# A nanobody against an AsnC family transcriptional regulator, one mutation set at a time

The target is an AsnC family transcriptional regulator, possibly a single domain of it. The binder is a nanobody, and residues are numbered sequentially along each chain as shown.

Target sequence: MTALDRIDLHLLAVLQTEGRITNAELAERVNLSPSACLRRLQRLEADQVVTGYAAQVDPLAVGLGLQAFVRVQLVKHEAEVIERFVERVNGWDEVVACHALTGDMDYLLHVYVADLADFSRFLLDRLLNAAGVADVNSSFVLRTVKRSPSLPLPRAENPPSPSHNVAGNRR

Starting nanobody: DVQLQESGGGLVQAGGSLRLSCAASGSILDMIMVGWWRQAPGKEREFVARILLRDDIELADSVKGRFTISIDSAENTLALQMNRLKPEDTAVYYCFAFDGRFYWGQGTQVTVSS

In silico complex, binder last:
Amino acid sequence: MTALDRIDLHLLAVLQTEGRITNAELAERVNLSPSACLRRLQRLEADQVVTGYAAQVDPLAVGLGLQAFVRVQLVKHEAEVIERFVERVNGWDEVVACHALTGDMDYLLHVYVADLADFSRFLLDRLLNAAGVADVNSSFVLRTVKRSPSLPLPRAENPPSPSHNVAGNRR
Amino acid sequence: DVQLQESGGGLVQAGGSLRLSCAASGSILDMIMVGWWRQAPGKEREFVARILLRDDIELADSVKGRFTISIDSAENTLALQMNRLKPEDTAVYYCFAFDGRFYWGQGTQVTVSS
């Protein structure tokens, strides 16, 4: 994998907020020819630096009125128990993310459902029926204070000032 | 931390009735959800009934029309009235409460003989 340069990072920064930007507009934004811009973008896609493109959807607009974070403790940390739990979770459409955590909780699930009745069915019919679940602690989202699709990209290096003698060290 | 204690289990003939009660150390009315599970020997645990936000009741299909769930706010107890009992209802019955965390009772045995 080739190291990312300043132009690559600028392309990524634009794409993180403007996924439908045309190649012509993107090239103009980063001061490249259209062909040079396309070659860089295709490389970023081929190298899986850009992993995909997707619409952002408002959950309320599609009837998903309840968002929860669910912490799960398993009874045992044996490979078979973990594999079965992960397999079950990957099949639950309500769960949009599942993270294995350090500390005293094993997993954090990010859950979207229509309402509290649907959440109760998720808990009772799916989560608590999963083998190996020992404890569950849920927190409901009252309000989303910040949501960003963008990663905090490293800053591109500024050109060295004329008073600095830089040996061309890239970081 | 809420502690739950079930009572009212026992042996009953098919067609009979039992009333289970669950006493709580904290306010049942402050819970998001309260309800009952059961587990028969050699089987996975099974949802029986729950009350969501004090008045939204859901029962498992296998017990609809036969079981009734209710809260007695004066006694701070959750009740399960079980009518027309069948041998298939034989299980340990567990009370639960949920306020973001689950709290469990120790269970009470219900045995329905033919």
């Amino acid at each position: 994998m080739t190291a990312l340069d300043r132009i690559d990072l600028h392309l990524l920064a634009v794409l993180q907020t403007e996924g439908r930007i045309t190649n012509a507009e993107l090239a103009e934004r980063v001061n490249l020819s259209p062909s040079a811009c396309l070659r860089r973008l295709q490389r970023l896609e081929a190298d899986q630096v850009v992993t995909g493109y997707a619409a952002q959807v408002d959950p309320l607009a599609v009837g998903l009125g309840l968002q929860a974070f669910v912490r799960v403790q398993l009874v045992k940390h044996e490979a078979e128990v973990i594999e079965r739990f992960v397999e079950r979770v990957n099949g639950w459409d309500e769960v949009v993310a599942c993270h294995a955590l350090t500390g005293d909780m094993d997993y954090l699930l990010h859950v979207y459902v229509a309402d509290l009745a649907d959440f109760s069915r998720f808990l009772l019919d799916r989560l608590l029926n999963a083998a190996g679940v020992a404890d569950v602690n849920s927190s409901f989202v009252l309000r989303t204070v910040k949501r960003s699709p963008s990663l905090p990209l490293p800053r591109a290096e500024n050109p060295p000032s004329p008073s600095h003698n830089v040996a061309g060290n890239r970081r | 931390d809420v502690q739950l204690q079930e009572s009212g289990g026992g042996l009953v003939q098919a067609g009979g009735s039992l009333r289970l009660s669950c006493a709580a150390s904290g306010s049942i009315l402050d819970m998001i959800m309260v309800g009952w599970w059961r587990q028969a020997p050699g089987k996975e645990r099974e949802f029986v009934a729950r009350i969501l936000l004090r008045d939204d009741i859901e029962l498992a299909d296998s017990v609809k029309g036969r079981f009734t769930i209710s809260i007695d706010s004066a006694e701070n107890t959750l009740a399960l009235q079980m009518n027309r009992l069948k041998p298939e209802d034989t299980a340990v019955y567990y009370c639960f409460a949920f306020d973001g965390r689950f709290y469990w009772g120790q269970g009470t045995q219900v045995t329905v003989s033919s």

Every structure and every outcome below is computed; nobody has made or tested these binders, so all binding effects are predictions.

## M33->L with I57->T

Both mutations sit in the binder's CDRs. In CDR1, M33 rests against the target's S120 and L124; in CDR2, I57 has no steady contact with the target. On the matter of M33->L with I57->T, predicted binding suffers, and the parent stays as it was. The model places neither new side chain reliably, so there are no new contacts to read. Leucine is hydrophobic like methionine, and the contacts don't explain the loss.

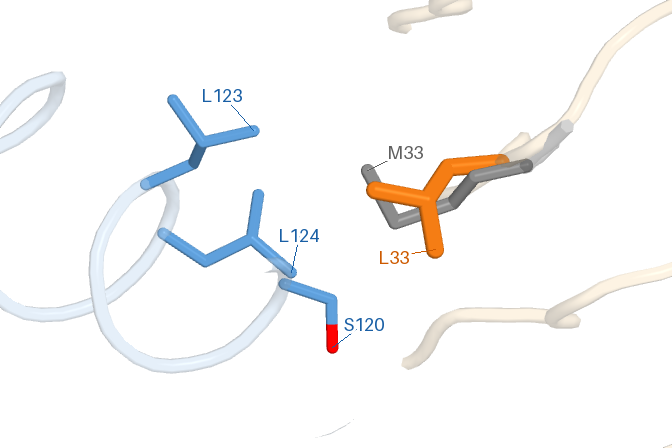
Close-up of M33->L near target residues S120, L123 and L124, with the old side chain in gray, the new one in orange and the target's residues in blue. Only one of the repeated predictions is pictured each time, with dashes for its possible hydrogen bonds; the text goes by what most predictions agree on, which may be fewer bonds.

## L52->R with G100->D and R101->A

L52, in CDR2, covers the target's L116 and A117. In CDR3, G100 shares a backbone-to-backbone hydrogen bond with S138, and R101 lies against N137. Carrying all three mutations, the binder is predicted to bind far worse than the parent, which is kept. The interface can't be modelled with confidence, so the new contacts are unknown. One plausible factor is the charge that arginine brings to a greasy patch, but the three changes can't be separated.

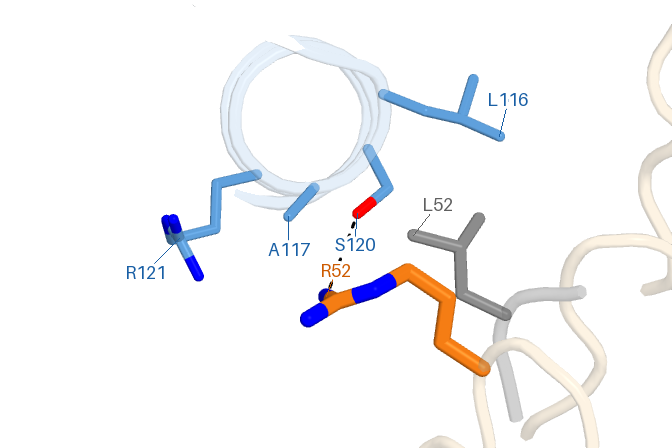
Close-up of L52->R beside target residues L116, A117, S120 and R121.

## M33->I with G100->F and F102->I

M33 touches S120 and L124. G100 offers S138 only its backbone, while F102, also in CDR3, reaches L123, L124, L128 and V136. The variant with all three mutations is predicted to bind the target far better, and it becomes the new parent.

I33 keeps S120 but not L124. F100 retains the backbone bond to S138 and adds side-chain contact with S138 and F140. I102 meets L128, D135 and V136, and gains a backbone-to-backbone hydrogen bond with V136. Elsewhere, R50 loses its hydrogen bond to S120 and E58 its contact with R121. The new aromatic contact with F140 probably helps, though credit can't be divided among the three.

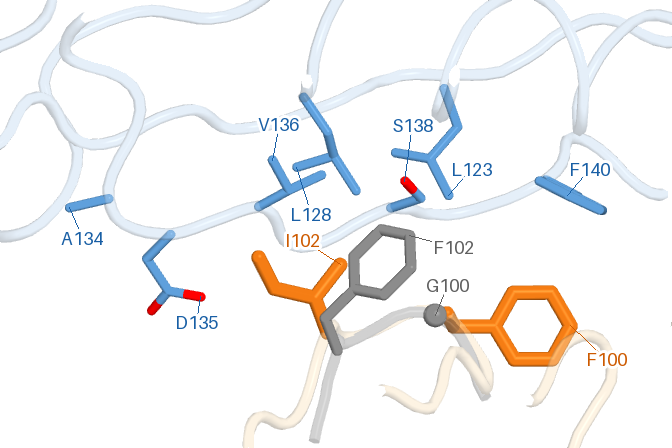
Close-up of F102->I and G100->F around target residues L123, L128, A134, D135, V136, S138 and F140.

## F100->I with R101->K

In the new parent, F100 touches S138 and F140 and holds the backbone bond to S138, while R101 leans on N137. Entry for this variant: a severely impaired binder, by prediction. The parent is unchanged.

I100 keeps the backbone bond but loses the side-chain contacts. K101 makes only slight contact with V136 and N137, and neighboring I102 lets go of D135 and V136. Isoleucine has no aromatic ring to set against F140, which may be part of the problem.

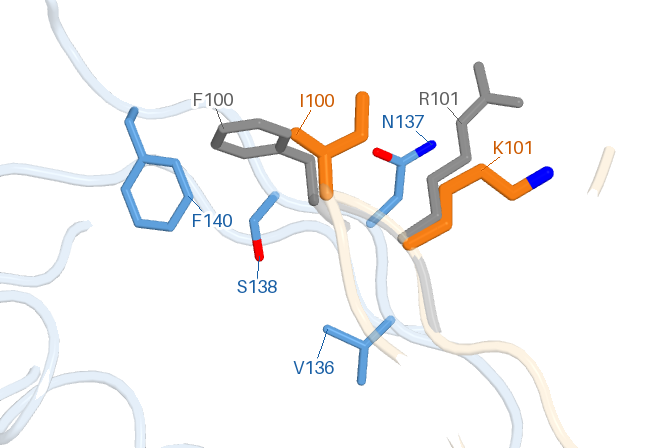
Close-up of F100->I and R101->K with target residues V136, N137, S138 and F140.

## F100->M with I102->S

This pair again alters F100, with its contacts to S138 and F140, together with I102, which touches L128, D135 and V136 and bonds to V136 through its backbone. If you make both mutations in this binder, predicted binding to the target goes down sharply, so neither is carried forward. The model can't settle where the new side chains go. Serine is small and polar, a likely poor replacement for isoleucine beside L128 and V136, but M100 could be equally to blame.

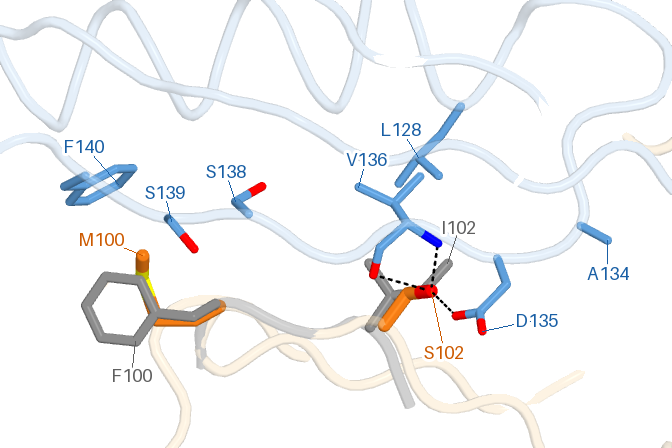
Close-up of F100->M and I102->S by target residues L128, A134, D135, V136, S138, S139 and F140.

## R50->Y with L53->K and F100->Y

Two CDR2 residues change here: R50, which touches L124, and L53, which touches L116. The third is F100, against S138 and F140. As a variant of the parent, this triple mutant is predicted to be a much weaker binder of the target, and the parent remains.

Yet Y50 reaches both S120 and L124, K53 still meets L116, and Y100 repeats the contacts of F100. There are even new salt bridges, from E44 to R88 and from E58 to R121. The contacts don't explain this result, a reminder that keeping contacts does not guarantee a good prediction.

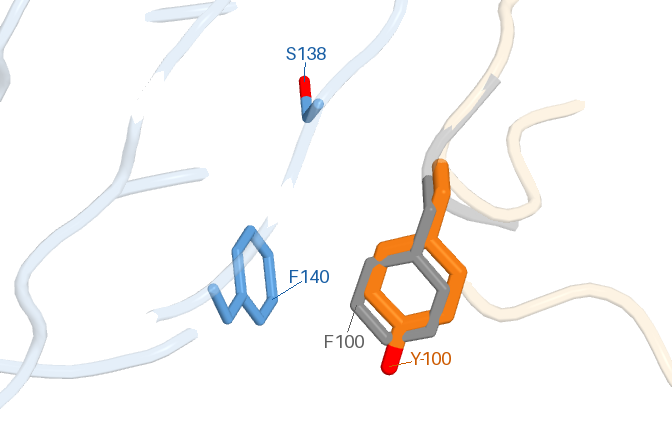
Close-up of F100->Y facing target residues S138 and F140.

## E58->A with F98->Y

E58, in CDR2, has no steady contact with the target in this parent. F98, in CDR3, sits against F119, L123 and S138. On the matter of E58->A with F98->Y, predicted binding improves, and both mutations are carried forward.

A58 still touches nothing steadily. Y98 keeps F119 and L123 and now hydrogen-bonds to S138, while the backbone of F100 gains a hydrogen bond to S138 as well. Tyrosine keeps the aromatic ring and adds a polar hydroxyl, which likely suits this mixed site, though E58->A isn't tested apart from it.

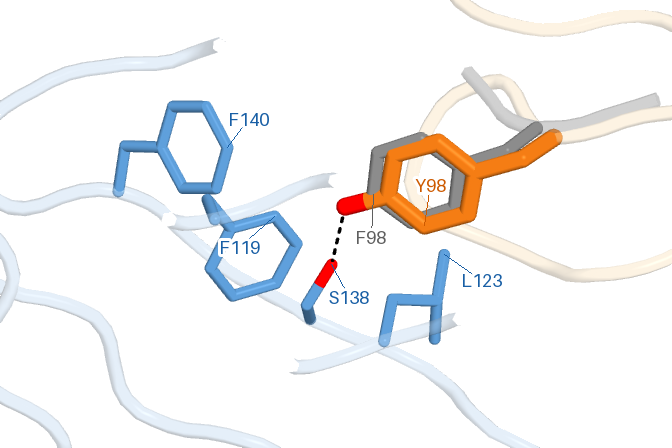
Close-up of F98->Y among target residues F119, L123, S138 and F140.

## F100->T with R101->A

F100 now bonds to S138 in two ways through its backbone and touches S138 and F140 with its side chain. R101 forms a salt bridge with D135 and contacts N137. Carrying F100->T with R101->A, the binder is predicted to bind far worse than the parent, which stands.

T100 keeps the side-chain contacts but only one of the backbone bonds. A101 just grazes V136 and N137, and I102 loses D135. Alanine has no charge with which to replace the salt bridge, a possible contributor.

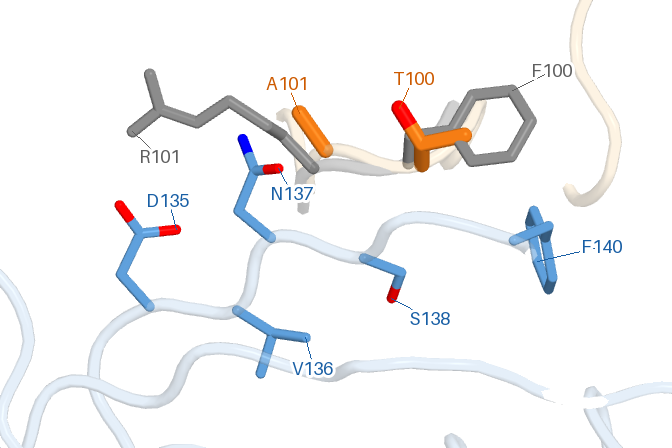
Close-up of F100->T and R101->A near target residues D135, V136, N137, S138 and F140.

## R50->A with Y98->F and I102->V

R50 touches L124; Y98 touches F119 and L123 and hydrogen-bonds to S138; I102 touches L128, D135 and V136, with its backbone bond to V136. The variant with these three mutations is predicted to bind the target worse, and the parent is retained.

A50 has only a faint contact with L124. F98 still meets F119, L123 and S138, but without the hydrogen bond, and F100 loses one of its backbone bonds to S138. V102 keeps everything except D135. Each replacement is smaller or less polar than the original, which may cost a little at several points.

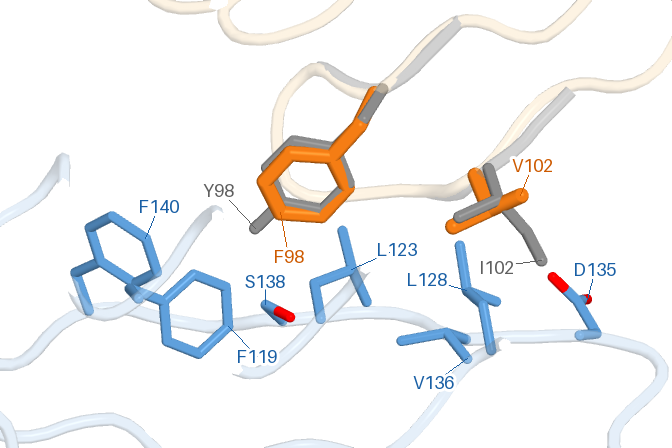
Close-up of I102->V and Y98->F with target residues F119, L123, L128, D135, V136, S138 and F140.

## F96->Y with Y98->F and F100->Y

All three positions are in CDR3: F96 contacts L124, Y98 pairs ring contacts with its S138 hydrogen bond, and F100 covers S138 and F140. Entry for this variant: a badly impaired binder, as modelled. None of the changes is kept.

Y96 stays on L124. F98 touches F119, L123, S138 and F140 but has lost its hydrogen bond. Y100 keeps its side-chain contacts, though one backbone bond to S138 goes. R45 also drops its hydrogen bond to the backbone of V133. Losing polar contacts may matter, but the size of the drop isn't explained.

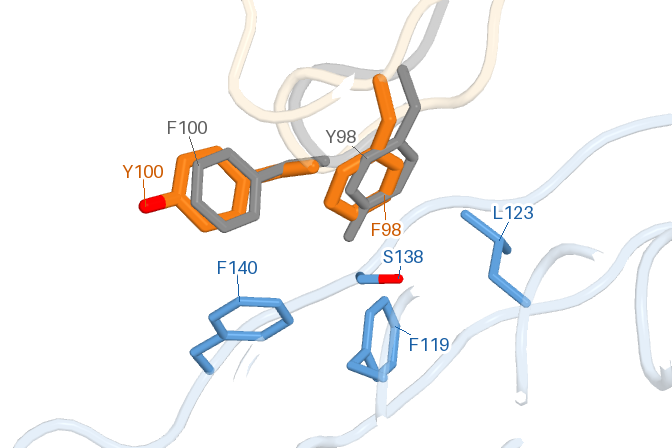
Close-up of Y98->F and F100->Y around target residues F119, L123, S138 and F140.

## I32->V with I33->T and R50->F

I32 and I33, in CDR1, touch L116 and S120 respectively, and R50 touches L124. If you make all three mutations in this binder, predicted binding goes down by a wide margin, and the parent holds. No reliable placement emerges for the new residues. I33->T swaps a hydrophobic side chain for a more polar one, a possible cost, but nothing here isolates it.

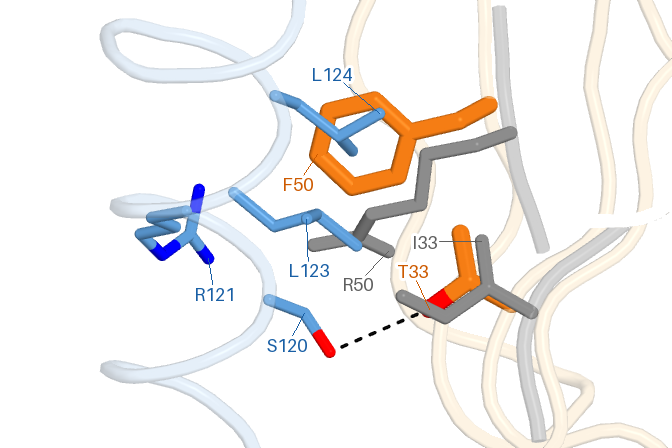
Close-up of I33->T and R50->F beside target residues S120, R121, L123 and L124.

## L52->Q with L53->E and I102->Y

L52 now spans L116, A117 and S120, L53 touches L116, and I102 keeps its place by L128, D135 and V136. As a variant of the parent, this one is predicted to be a far weaker binder of the target, so the parent carries on. The model is unsure of the new interface. Glutamine's polar side chain seems ill matched to L116 and A117, but the other two changes may contribute.

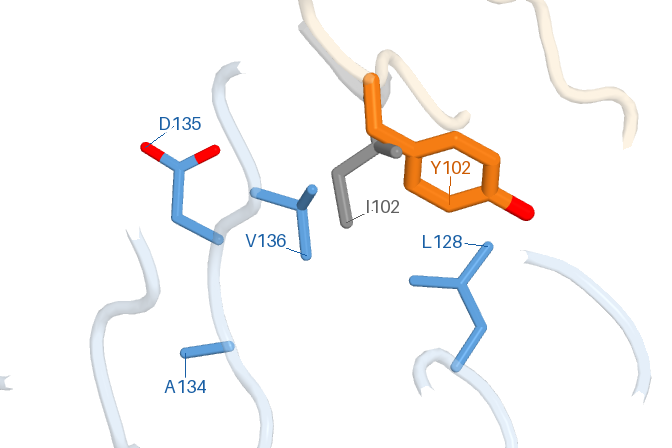
Close-up of I102->Y by target residues L128, A134, D135 and V136.

## M31->L with L53->D and R101->S

M31, in CDR1, has no steady contact with the target. L53 touches L116, and R101 joins a salt bridge to D135 with contact to N137. On the matter of these three mutations together, predicted binding improves, and all three enter the new parent.

L31 remains without steady contact, and D53 lets go of L116. S101 gives up the salt bridge but hydrogen-bonds to N137. A small polar side chain plausibly suits N137, yet the contacts alone don't show why the exchange pays, or which mutation matters most.

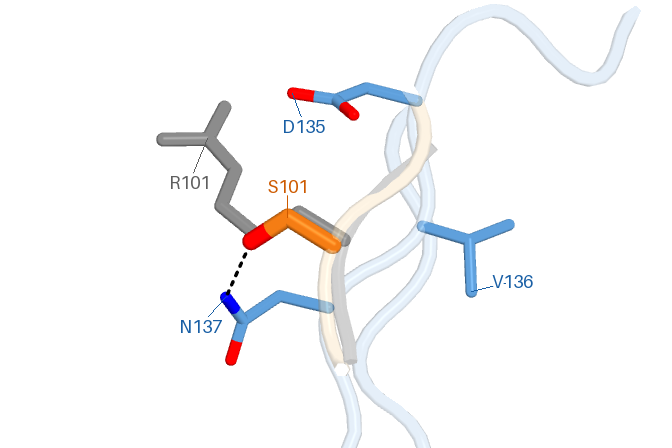
Close-up of R101->S near target residues D135, V136 and N137.

## Y98->F with F100->H and I102->F

Y98 holds F119, L123 and S138; F100 holds S138 and F140; I102 holds L128, D135 and V136. Carrying these mutations, the binder is predicted to bind far worse than the parent, which is left alone.

F98 keeps F119 and L123 but not S138. H100 retains the backbone bonds, adds a side-chain hydrogen bond to the backbone of S138, and still touches F140. F102 turns to L123, L124 and L128, giving up D135 and the backbone bond with V136. The bulkier ring at 102 may disturb that pairing.

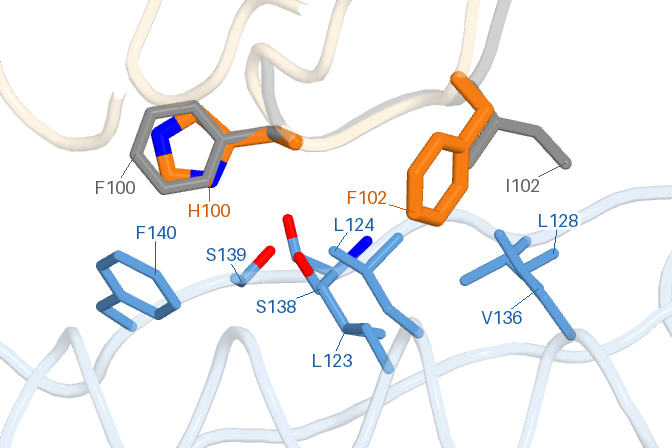
Close-up of F100->H and I102->F among target residues L123, L124, L128, V136, S138, S139 and F140.

## L52->V with F100->D and I102->D

L52 covers L116, A117 and S120, while F100 and I102 supply the hydrophobic contacts with F140, L128 and V136. The variant with all three mutations is predicted to bind the target much worse, and the parent stays. Its contacts can't be read with confidence. Two negative charges placed near hydrophobic residues, with D135 also close by, are a likely handicap.

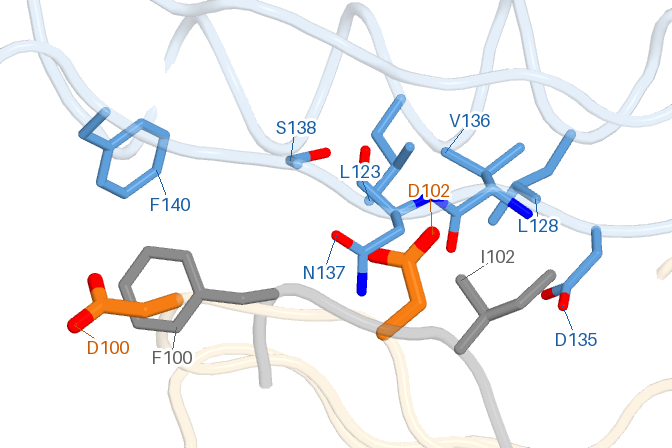
Close-up of I102->D and F100->D facing target residues L123, L128, D135, V136, N137, S138 and F140.

## L52->N with Y98->L and S101->L

L52 lies on L116, A117 and S120; Y98 combines ring contacts with a hydrogen bond to S138; S101 hydrogen-bonds to N137. Entry for this variant: a strongly impaired binder, by prediction, and the parent is kept. The new side chains have no dependable placement. Leucine can't supply the side-chain hydrogen bonds of tyrosine or serine, which may be part of the loss.

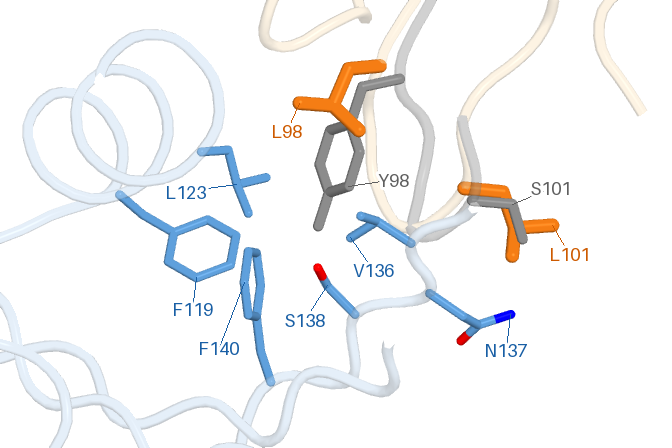
Close-up of Y98->L and S101->L with target residues F119, L123, V136, N137, S138 and F140.

## I33->D with F96->I and S101->M

I33 touches S120, F96 touches L124 and L128, and S101 hydrogen-bonds to N137. If you make these mutations in this binder, predicted binding goes down heavily, and none is adopted.

D33 hydrogen-bonds to S120 and touches L124; I96 hardly reaches L128; M101 meets N137 without the hydrogen bond. D56 gains a salt bridge with R121, but L52 loses L116 and A117. A charge set against L124 probably costs more than it returns.

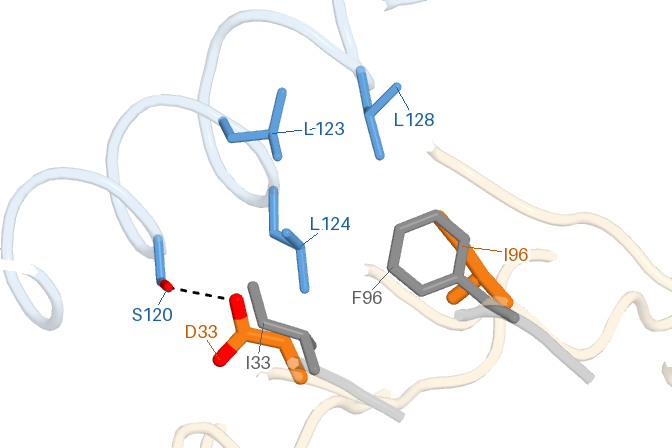
Close-up of I33->D and F96->I around target residues S120, L123, L124 and L128.

## The overall best

The best design is the parent left standing after M31->L, L53->D and R101->S. It is predicted to bind far better than the starting nanobody.

Final nanobody: DVQLQESGGGLVQAGGSLRLSCAASGSILDLIIVGWWRQAPGKEREFVARILDRDDIALADSVKGRFTISIDSAENTLALQMNRLKPEDTAVYYCFAYDFSIYWGQGTQVTVSS

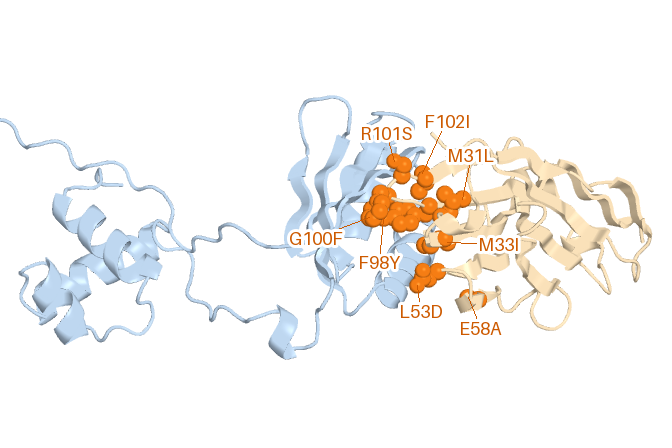
The whole final complex, with the target in pale blue, the binder in pale orange, and the side chains that differ from the start as orange spheres.

## What this target wants from a binder

The predictions favor a hydrophobic core with a few well-placed polar contacts. In CDR3, they favor an aromatic F96 on the target's L124 and L128, and Y98 on F119 and L123 with a hydrogen bond to S138. F100 suits S138 and F140; every later substitution there falls in a losing variant, even tyrosine, which keeps the side-chain contacts. I102 suits L128 and V136, where smaller, larger, polar and charged replacements all appear in losing sets.

In CDR2, L52 is best left hydrophobic against L116 and A117, and R50 left in place near L124. In CDR1, I32 and I33 serve L116 and S120. Position 53 is more tolerant: losing its contact with L116 is compatible with a gain. At 101, serine beside N137 is favored over the alternatives tried, though arginine also serves in good parents. The framework residues W37 and R45, never mutated here, support the edge near L128.

Avoid charge at 33, 52, 100 and 102, and don't judge a mutation by preserved contacts alone. Since the mutations always come in groups, these are leanings for each position, not isolated effects.